Scientist: The starting design is a nanobody against D-alanine--poly(phosphoribitol) ligase subunit 2 from Cyanophyceae.

Target sequence: MTAEEIKPKIYSVVLSILPNTTEDQIADDSDIFALGLDSVNAMNLIFQLQDEFGVQFDMGEINLDNFRTVANIEELLKSKQSA

Starting nanobody: QVQLVESGGGLVQAGGSLRLSCTASGYSGPFYSMAWYRQAPGKERELVAAIYLNGRIDYADSVKGRFTISRDNTKNTVSLQMDSLKPEDTAVYYCNAVRLDEETFRGEEFWGQGTQVTVSS

Backbone model:
């Protein structure tokens, strides 16, 4: 998957998970958890990102530093695909 | 306080079957995953089978077709049906569960004390 395809796919997953959120309400630095992510949808975010990008996240990678924003998620995914 | 309690281990002849069970207490919400690991003497702990909240199941290659993981969400119980057991399956089997903390989104891992499975030839 090319770097240019990563961010649009992240937005697609995040918007599919977040209730009542539209494209114009979220940016690269928006706090996804503040937009109404409950615990089940937070787990589904992980599962859907793993499926969409063909990756598995280690226990140490699952945290707010890596998943709070689209920009955080993009950086994590780029690091896993370059390895 | 989350506690995992395993049961069902024991001594069995090669070709036999055992069913392991693990019940979580101290938490009534969903786990991200529940799993079985095993550790034989002198070897590193290895994943045997995992079941995730979304229904995904993973098996180690060495147990595919012989072991079946299942869960009972109403009781926070995970089971491992072990059929066609071999002496190579002899190990301590550990229950594992992962919870995602709602405030920090950190994975929180829990382990049982382990149950011995011994397969005689």
């Amino acid at each position: 998957m090319t770097a240019e395809e990563i961010k649009p796919k992240i937005y697609s997953v995040v918007l599919s998970i977040l209730p009542n959120t539209t494209e114009d309400q979220i940016a690269d630095d928006s706090d996804i958890f503040a937009l109404g992510l409950d615990s089940v949808n937070a787990m589904n975010l992980i599962f859907q990102l793993q499926d969409e990008f063909g990756v598995q996240f280690d226990m140490g990678e699952i945290n707010l530093d890596n998943f709070r924003t689209v920009a955080n998620i993009e950086e994590l995914l780029k690091s896993k695909q370059s390895a | 306080q989350v506690q995992l309690v395993e049961s069902g281990g024991g001594l069995v002849q090669a070709g036999g079957s055992l069913r392991l069970s693990c019940t979580a207490s101290g938490y009534s919400g969903p786990f991200y995953s529940m799993a079985w690991y095993r550790q034989a003497p002198g070897k590193e702990r290895e994943l045997v089978a995992a079941i995730y909240l979304n229904g995904r199941i993973d098996y180690a290659d060495s147990v595919k077709g012989r072991f079946t993981i299942s869960r009972d969400n109403t009781k926070n119980t995970v089971s491992l049906q072990m059929d066609s057991l071999k002496p190579e399956d002899t190990a301590v089997y550990y229950c594992n569960a992962v919870r995602l903390d709602e405030e920090t989104f950190r994975g929180e891992e829990f382990w049982g004390q382990g149950t011995q499975v011994t397969v005689s030839s």

How does it sit?

Colleague: All structures and binding effects here are computed, not measured, and numbering is sequential along each chain, with no antibody scheme. The nanobody covers a largely hydrophobic patch. Its CDR1 and CDR2 gather around target Met43 and Phe47, with Tyr32 also reaching target Ile46. In CDR3, Leu100 lies against target Met43 and Ile62, while Phe105 nestles among target Phe33, Ala42, Ile46, Ile62, Asn63, Leu64 and Phe67.

Scientist: What does E103I do in CDR3?

Colleague: Predicted binding is essentially unchanged. Glutamate and isoleucine both only graze target Leu64, so the added hydrophobicity seems to go unused.

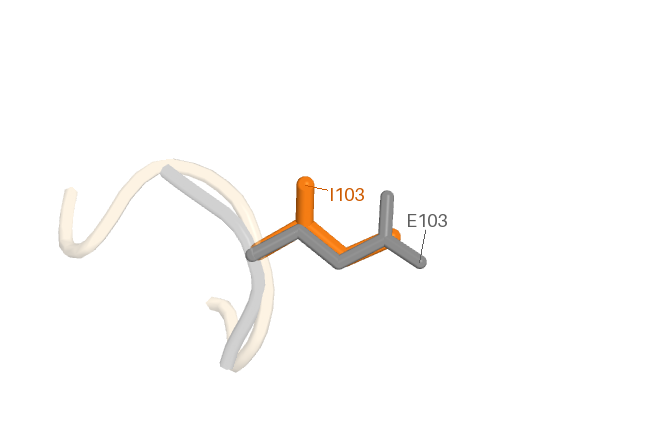
E103I, with no target residue near enough to draw; close-ups show old side chains in gray, new ones in orange and target residues in blue. These views use one predicted model apiece and draw its polar contacts as dashes; the text follows the consensus of the predictions, so the two can differ.

Scientist: And E109F, further along that loop?

Colleague: It is predicted to bind more tightly. Glutamate has no lasting contact, whereas the phenyl ring rests on target Met59, plausibly covering exposed nonpolar surface. Binder Arg56 also settles against target Gln56. This mutant becomes the reference, the design that new mutants build on and are compared with.

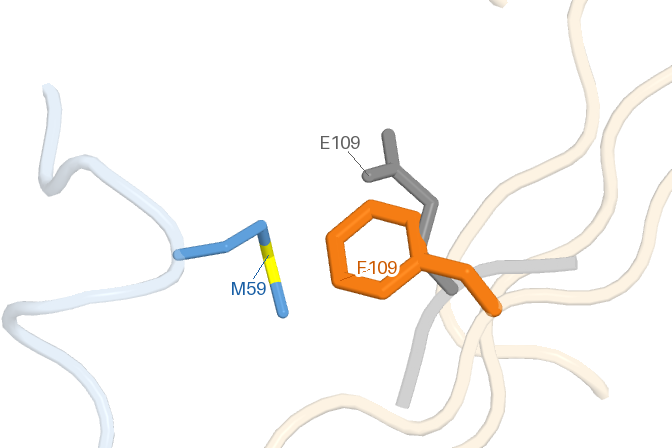
E109F beside target Met59.

Scientist: How about L53F in CDR2?

Colleague: That outperforms the reference in silico and replaces it. Phenylalanine keeps leucine's contacts with target Met43 and Phe47 and extends to Val40. The broader side chain probably covers more of this hydrophobic helix face.

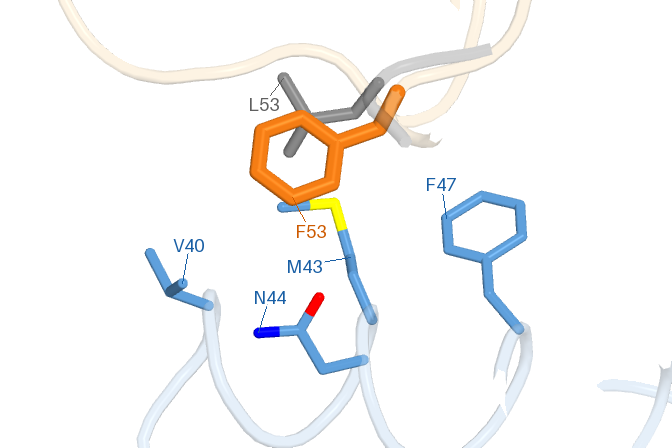
L53F with target Val40, Met43, Asn44 and Phe47.

Scientist: What happens with Y32F+N54G+F105Y?

Colleague: It is predicted to bind far more weakly, and no reliable pose emerges. In the reference, Tyr32 spans the patch, Asn54 touches target Phe47, and Phe105 fills its pocket. A hydroxyl could be costly in that nonpolar pocket, but the three effects can't be separated.

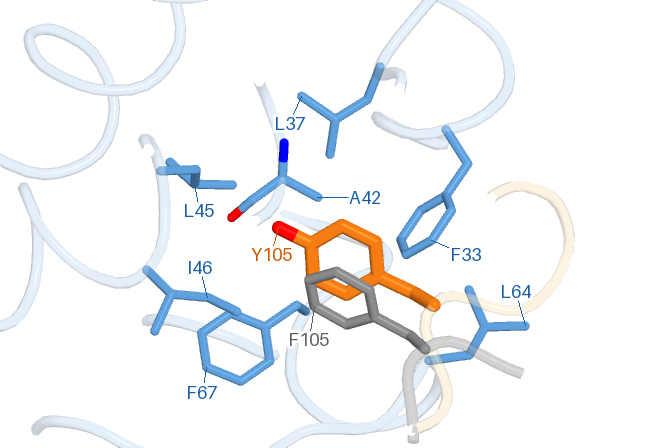
F105Y among target Phe33, Ala42, Ile46, Leu64 and Phe67.

Scientist: What about T104D in CDR3?

Colleague: It performs about like the reference in silico. Threonine skims target Asn63 and Leu64, while aspartate makes a main-chain hydrogen bond with Leu64. That bond needs no particular side chain, and the mutation isn't kept.

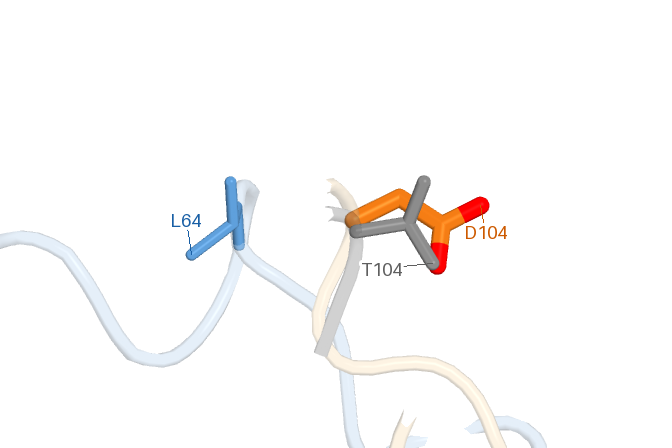
T104D next to target Leu64.

Scientist: How does F53Y+F105I+G107N fare?

Colleague: It underperforms badly in silico, with no dependable placement on the target. It adds a hydroxyl at hydrophobic position 53, removes the ring at 105, and puts an amide near target Met59. Any of these could be responsible.

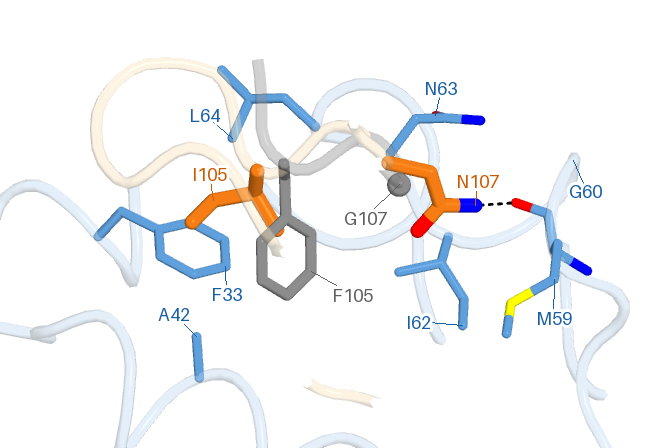
F105I+G107N with target Phe33, Ala42, Met59, Ile62 and Leu64.

Scientist: And E102N in CDR3?

Colleague: The prediction hardly moves. Either residue just brushes target Ser39, so removing the charge seems to matter little here. The reference stands.

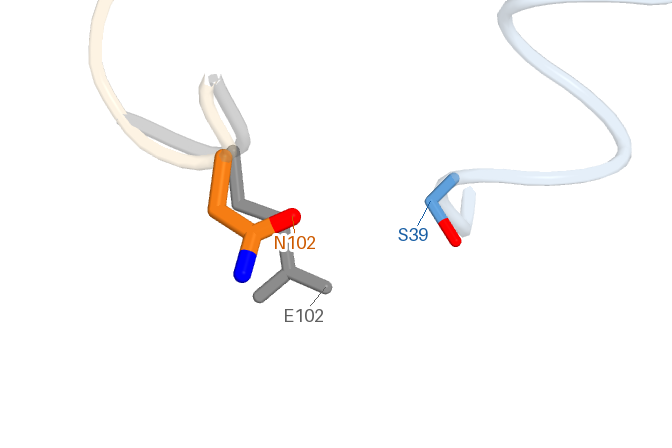
E102N near target Ser39.

Scientist: What does G107L do in the same loop?

Colleague: It is predicted to bind about as tightly as the reference, so it isn't adopted. Glycine scarcely meets target Met59, while leucine lies against Met59 and Ile62. Binder Leu100 gains target Ala42 and Ile46, and binder Glu102 gains Ser39, though binder Arg106 loses Asn63. New contacts don't guarantee a predicted gain.

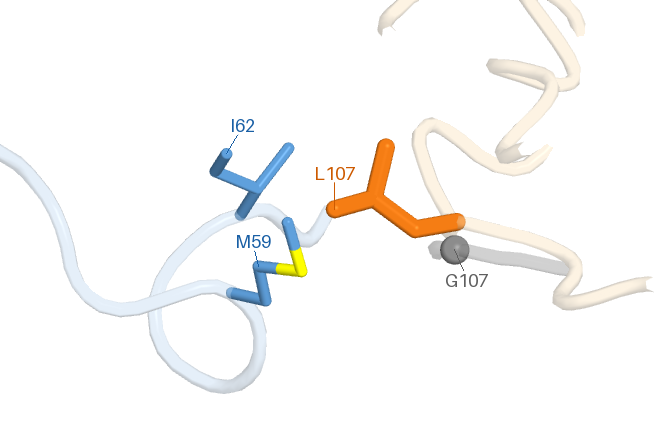
G107L with target Met59 and Ile62.

Scientist: How about T104G?

Colleague: This is predicted to weaken binding. Contact with target Asn63 and Leu64 stays marginal, and binder Phe105 even gains a main-chain hydrogen bond with Asn63, so contacts don't explain it. Since aspartate is tolerated, glycine may make the loop too flexible.

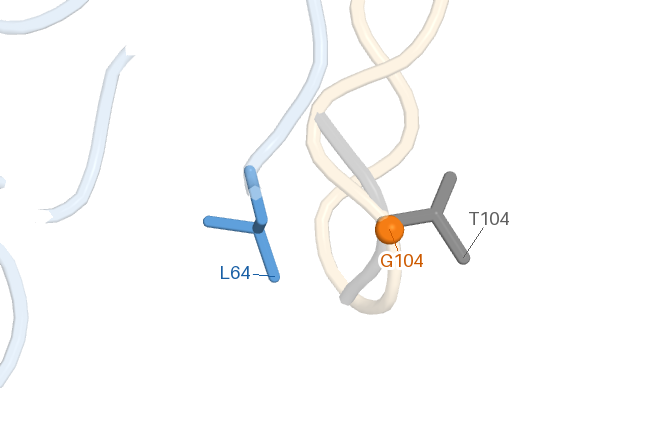
T104G beside target Leu64.

Scientist: What about E102N+G107L+F109E?

Colleague: The combination is predicted to strengthen binding and becomes the reference. Asn102 now presses against target Ser39 and hydrogen-bonds to the backbone of target Leu37. Leu107 covers target Met59 and Ile62, while position 109, glutamate again, largely releases Met59, as does binder Tyr32. Binder Leu100 adds target Ala42 and Ile46, and Phe105 bonds backbone to backbone with target Asn63.

E102N and G107L are each neutral alone, so no single mutation earns the credit. Perhaps Leu107 makes a ring at 109 redundant.

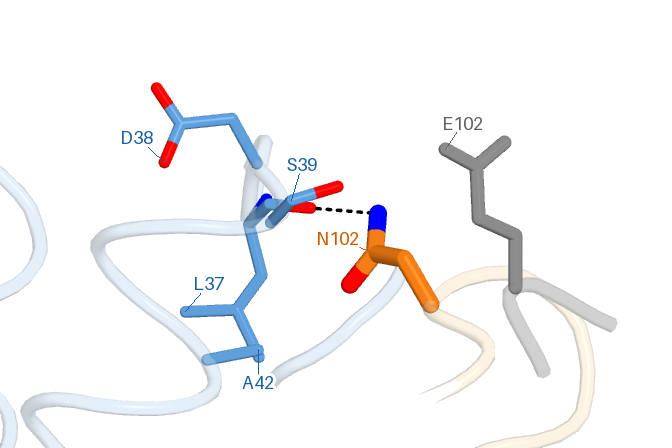
E102N with target Leu37, Asp38, Ser39 and Ala42.

Scientist: And V98G, near the base of CDR3?

Colleague: It underperforms in silico. Valine only grazes target Met59, and glycine loses even that. Binder Tyr32 loses target Ile62, although binder Phe53 regains Val40, a contact absent from the current reference. Valine may mainly support the neighbouring loops.

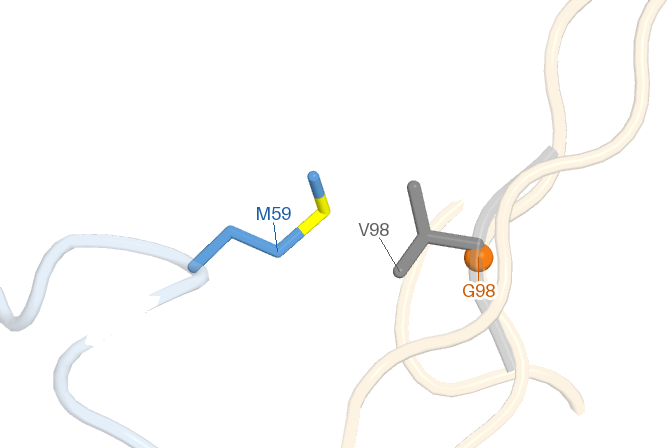
V98G near target Met59.

Scientist: How does Y32M+Y52I+E103D do?

Colleague: Much weaker binding is predicted. Met32 keeps target Ile46 and Phe47 but trades Ile62 for Met43. Ile52 still meets target Phe47, Asp103 stays peripheral, and binder Asn54 loses Phe47. Removing two aromatic rings is a plausible cause, though this mutant can't apportion it.

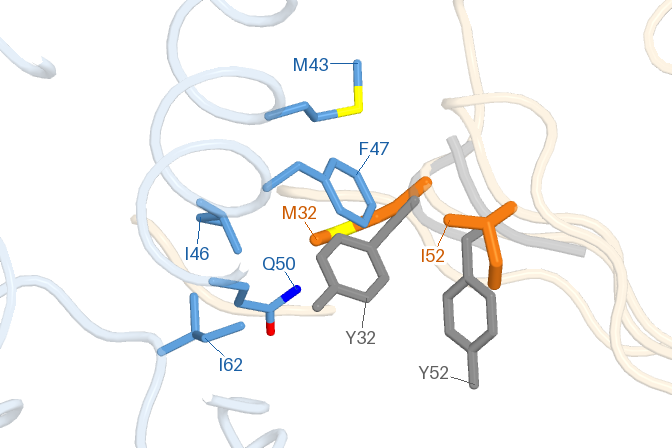
Y32M+Y52I with target Met43, Ile46, Phe47, Gln50 and Ile62.

Scientist: What about Y52I alone, in CDR2?

Colleague: It is predicted to bind more weakly, though less drastically than the triple mutant. Both residues touch target Phe47, but binder Tyr32 loses target Ile62. A flat ring may suit Phe47 better, or help position Tyr32.

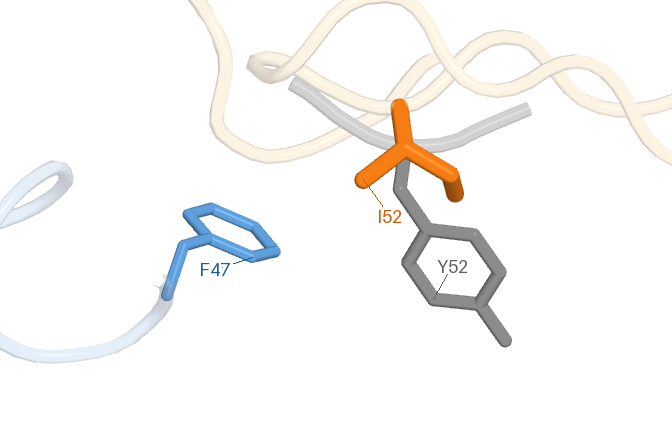
Y52I against target Phe47.

Scientist: And N102Q?

Colleague: It matches the reference in silico and isn't kept. The longer amide touches target Asp38 and Ser39, hydrogen-bonding to the backbone of Ser39 instead of Leu37. This polar edge apparently accommodates either length.

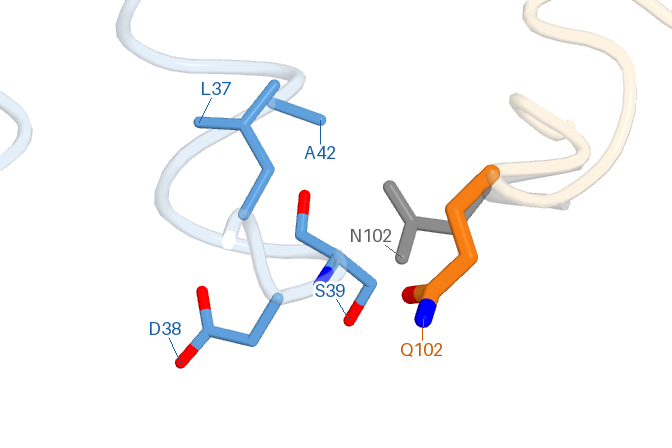
N102Q with target Leu37, Asp38, Ser39 and Ala42.

Scientist: What does Y32K do in CDR1?

Colleague: It is predicted to weaken binding sharply. Tyrosine bridges target Ile46, Phe47 and Ile62, while lysine retains only Phe47. A slender, charged chain is probably a poor cover for that hydrophobic surface.

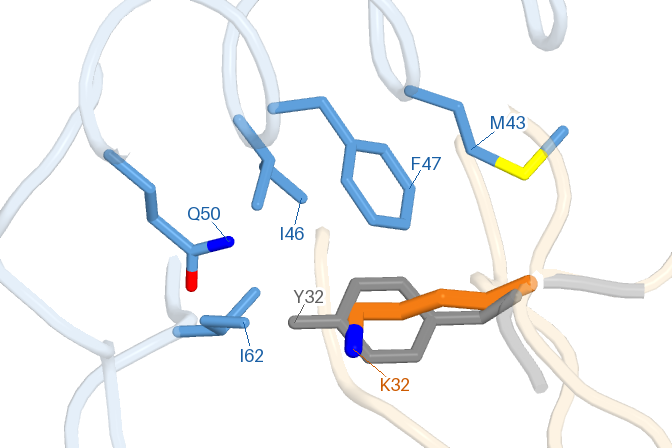
Y32K with target Met43, Ile46, Phe47, Gln50 and Ile62.

Scientist: And Y32G?

Colleague: It also falls far short in silico, and its pose is uncertain. Glycine has no side chain to offer target Ile46, Phe47 or Ile62, which suggests that losing the ring is costly even without adding charge.

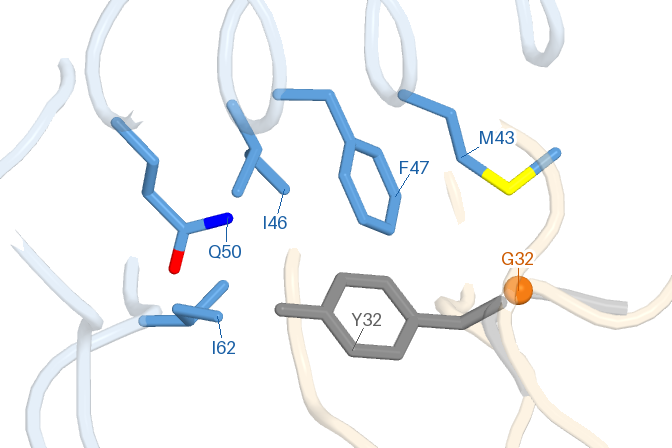
Y32G laid onto the reference pose, with target Met43, Ile46, Phe47, Gln50 and Ile62.

Scientist: How about Y32F+Y52N+L100V?

Colleague: That mutant is predicted to bind much more weakly. Phe32 swaps target Ile62 for Met43, and Asn52 still touches target Phe47. The shorter Val100 keeps target Met43 but loses Ala42 and Ile46, and binder Asn102 loses its hydrogen bond. Binder Phe53 picks up target Val40 and binder Arg56 forms a salt bridge with target Asp51, evidently without compensating. Poorer packing is a likely cause, but I can't single out a mutation.

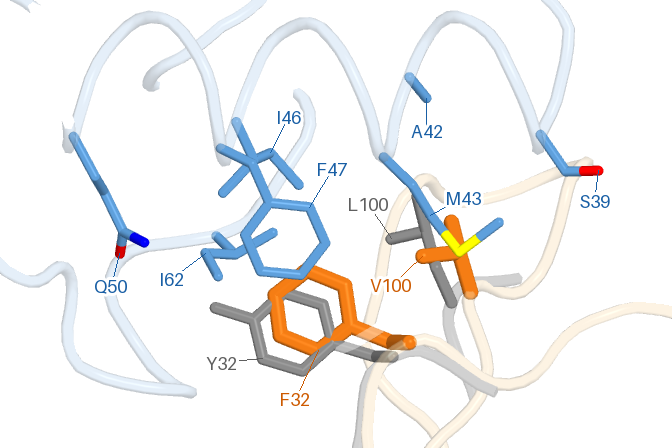
Y32F+L100V with target Ala42, Met43, Ile46, Phe47 and Ile62.

Scientist: What happens with L107Y?

Colleague: It underperforms by a wide margin in silico. Tyrosine keeps target Met59 but loses Ile62, which binder Tyr32 also loses, while binder Phe53 gains target Val40. The larger, rigid ring may not fit where leucine does, shifting the interface.

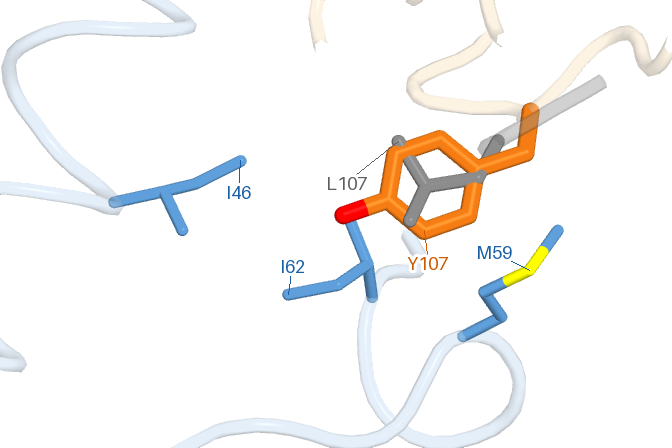
L107Y with target Ile46, Met59 and Ile62.

Scientist: And E109R?

Colleague: No real change in binding is predicted, so the reference stays. Arginine lies along target Met59, which glutamate only skims. With Leu107 already there, further coverage may add little.

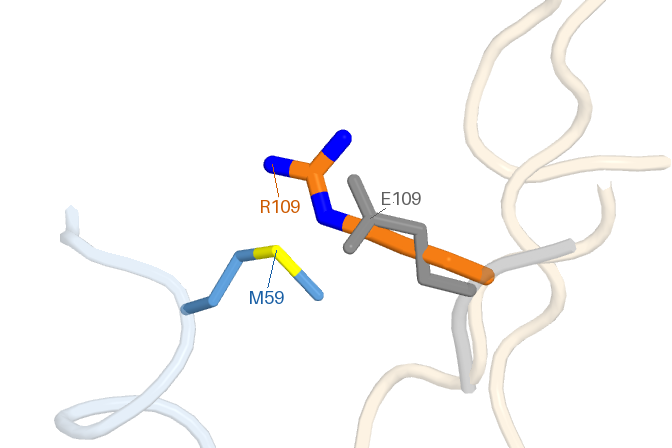
E109R beside target Met59.

Scientist: Which design comes out best overall?

Colleague: The one carrying L53F+E102N+G107L, with position 109 back at its original glutamate. It is predicted to bind far more tightly than the starting nanobody, with moderate confidence in the modelled interface.

Final nanobody: QVQLVESGGGLVQAGGSLRLSCTASGYSGPFYSMAWYRQAPGKERELVAAIYFNGRIDYADSVKGRFTISRDNTKNTVSLQMDSLKPEDTAVYYCNAVRLDNETFRLEEFWGQGTQVTVSS

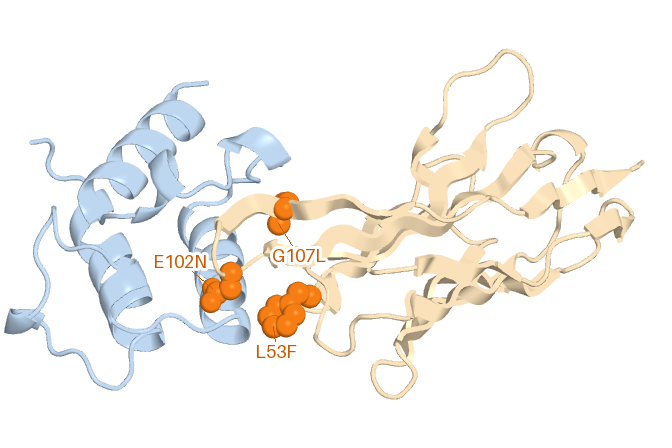
The final complex, with the target in pale blue, the binder in pale orange and the L53F+E102N+G107L side chains as orange spheres.

Scientist: So what does this target want from a binder?

Colleague: The predictions favor close-fitting hydrophobic coverage. On the binder, that means aromatics at 32, 52 and 53 around target Phe47, with Tyr32 also reaching target Ile46 and Ile62, and Phe53 covering target Met43. Leu100 sits on target Ala42, Met43 and Ile46, and Phe105 fills the pocket lined by target Phe33, Leu64 and Phe67. Both look worth keeping, though they are only ever changed alongside other residues.

Leucine at 107 covers target Met59 and Ile62 and is favored in combination with an amide at 102, near the backbone of target Leu37 and Ser39. Binder position 103 seems tolerant, as does 109 once Leu107 is present.

The predictions argue against lysine or glycine at 32, isoleucine at 52, tyrosine at 107, and glycine at 98 or 104, where even a residue with little target contact may help hold the loop in shape.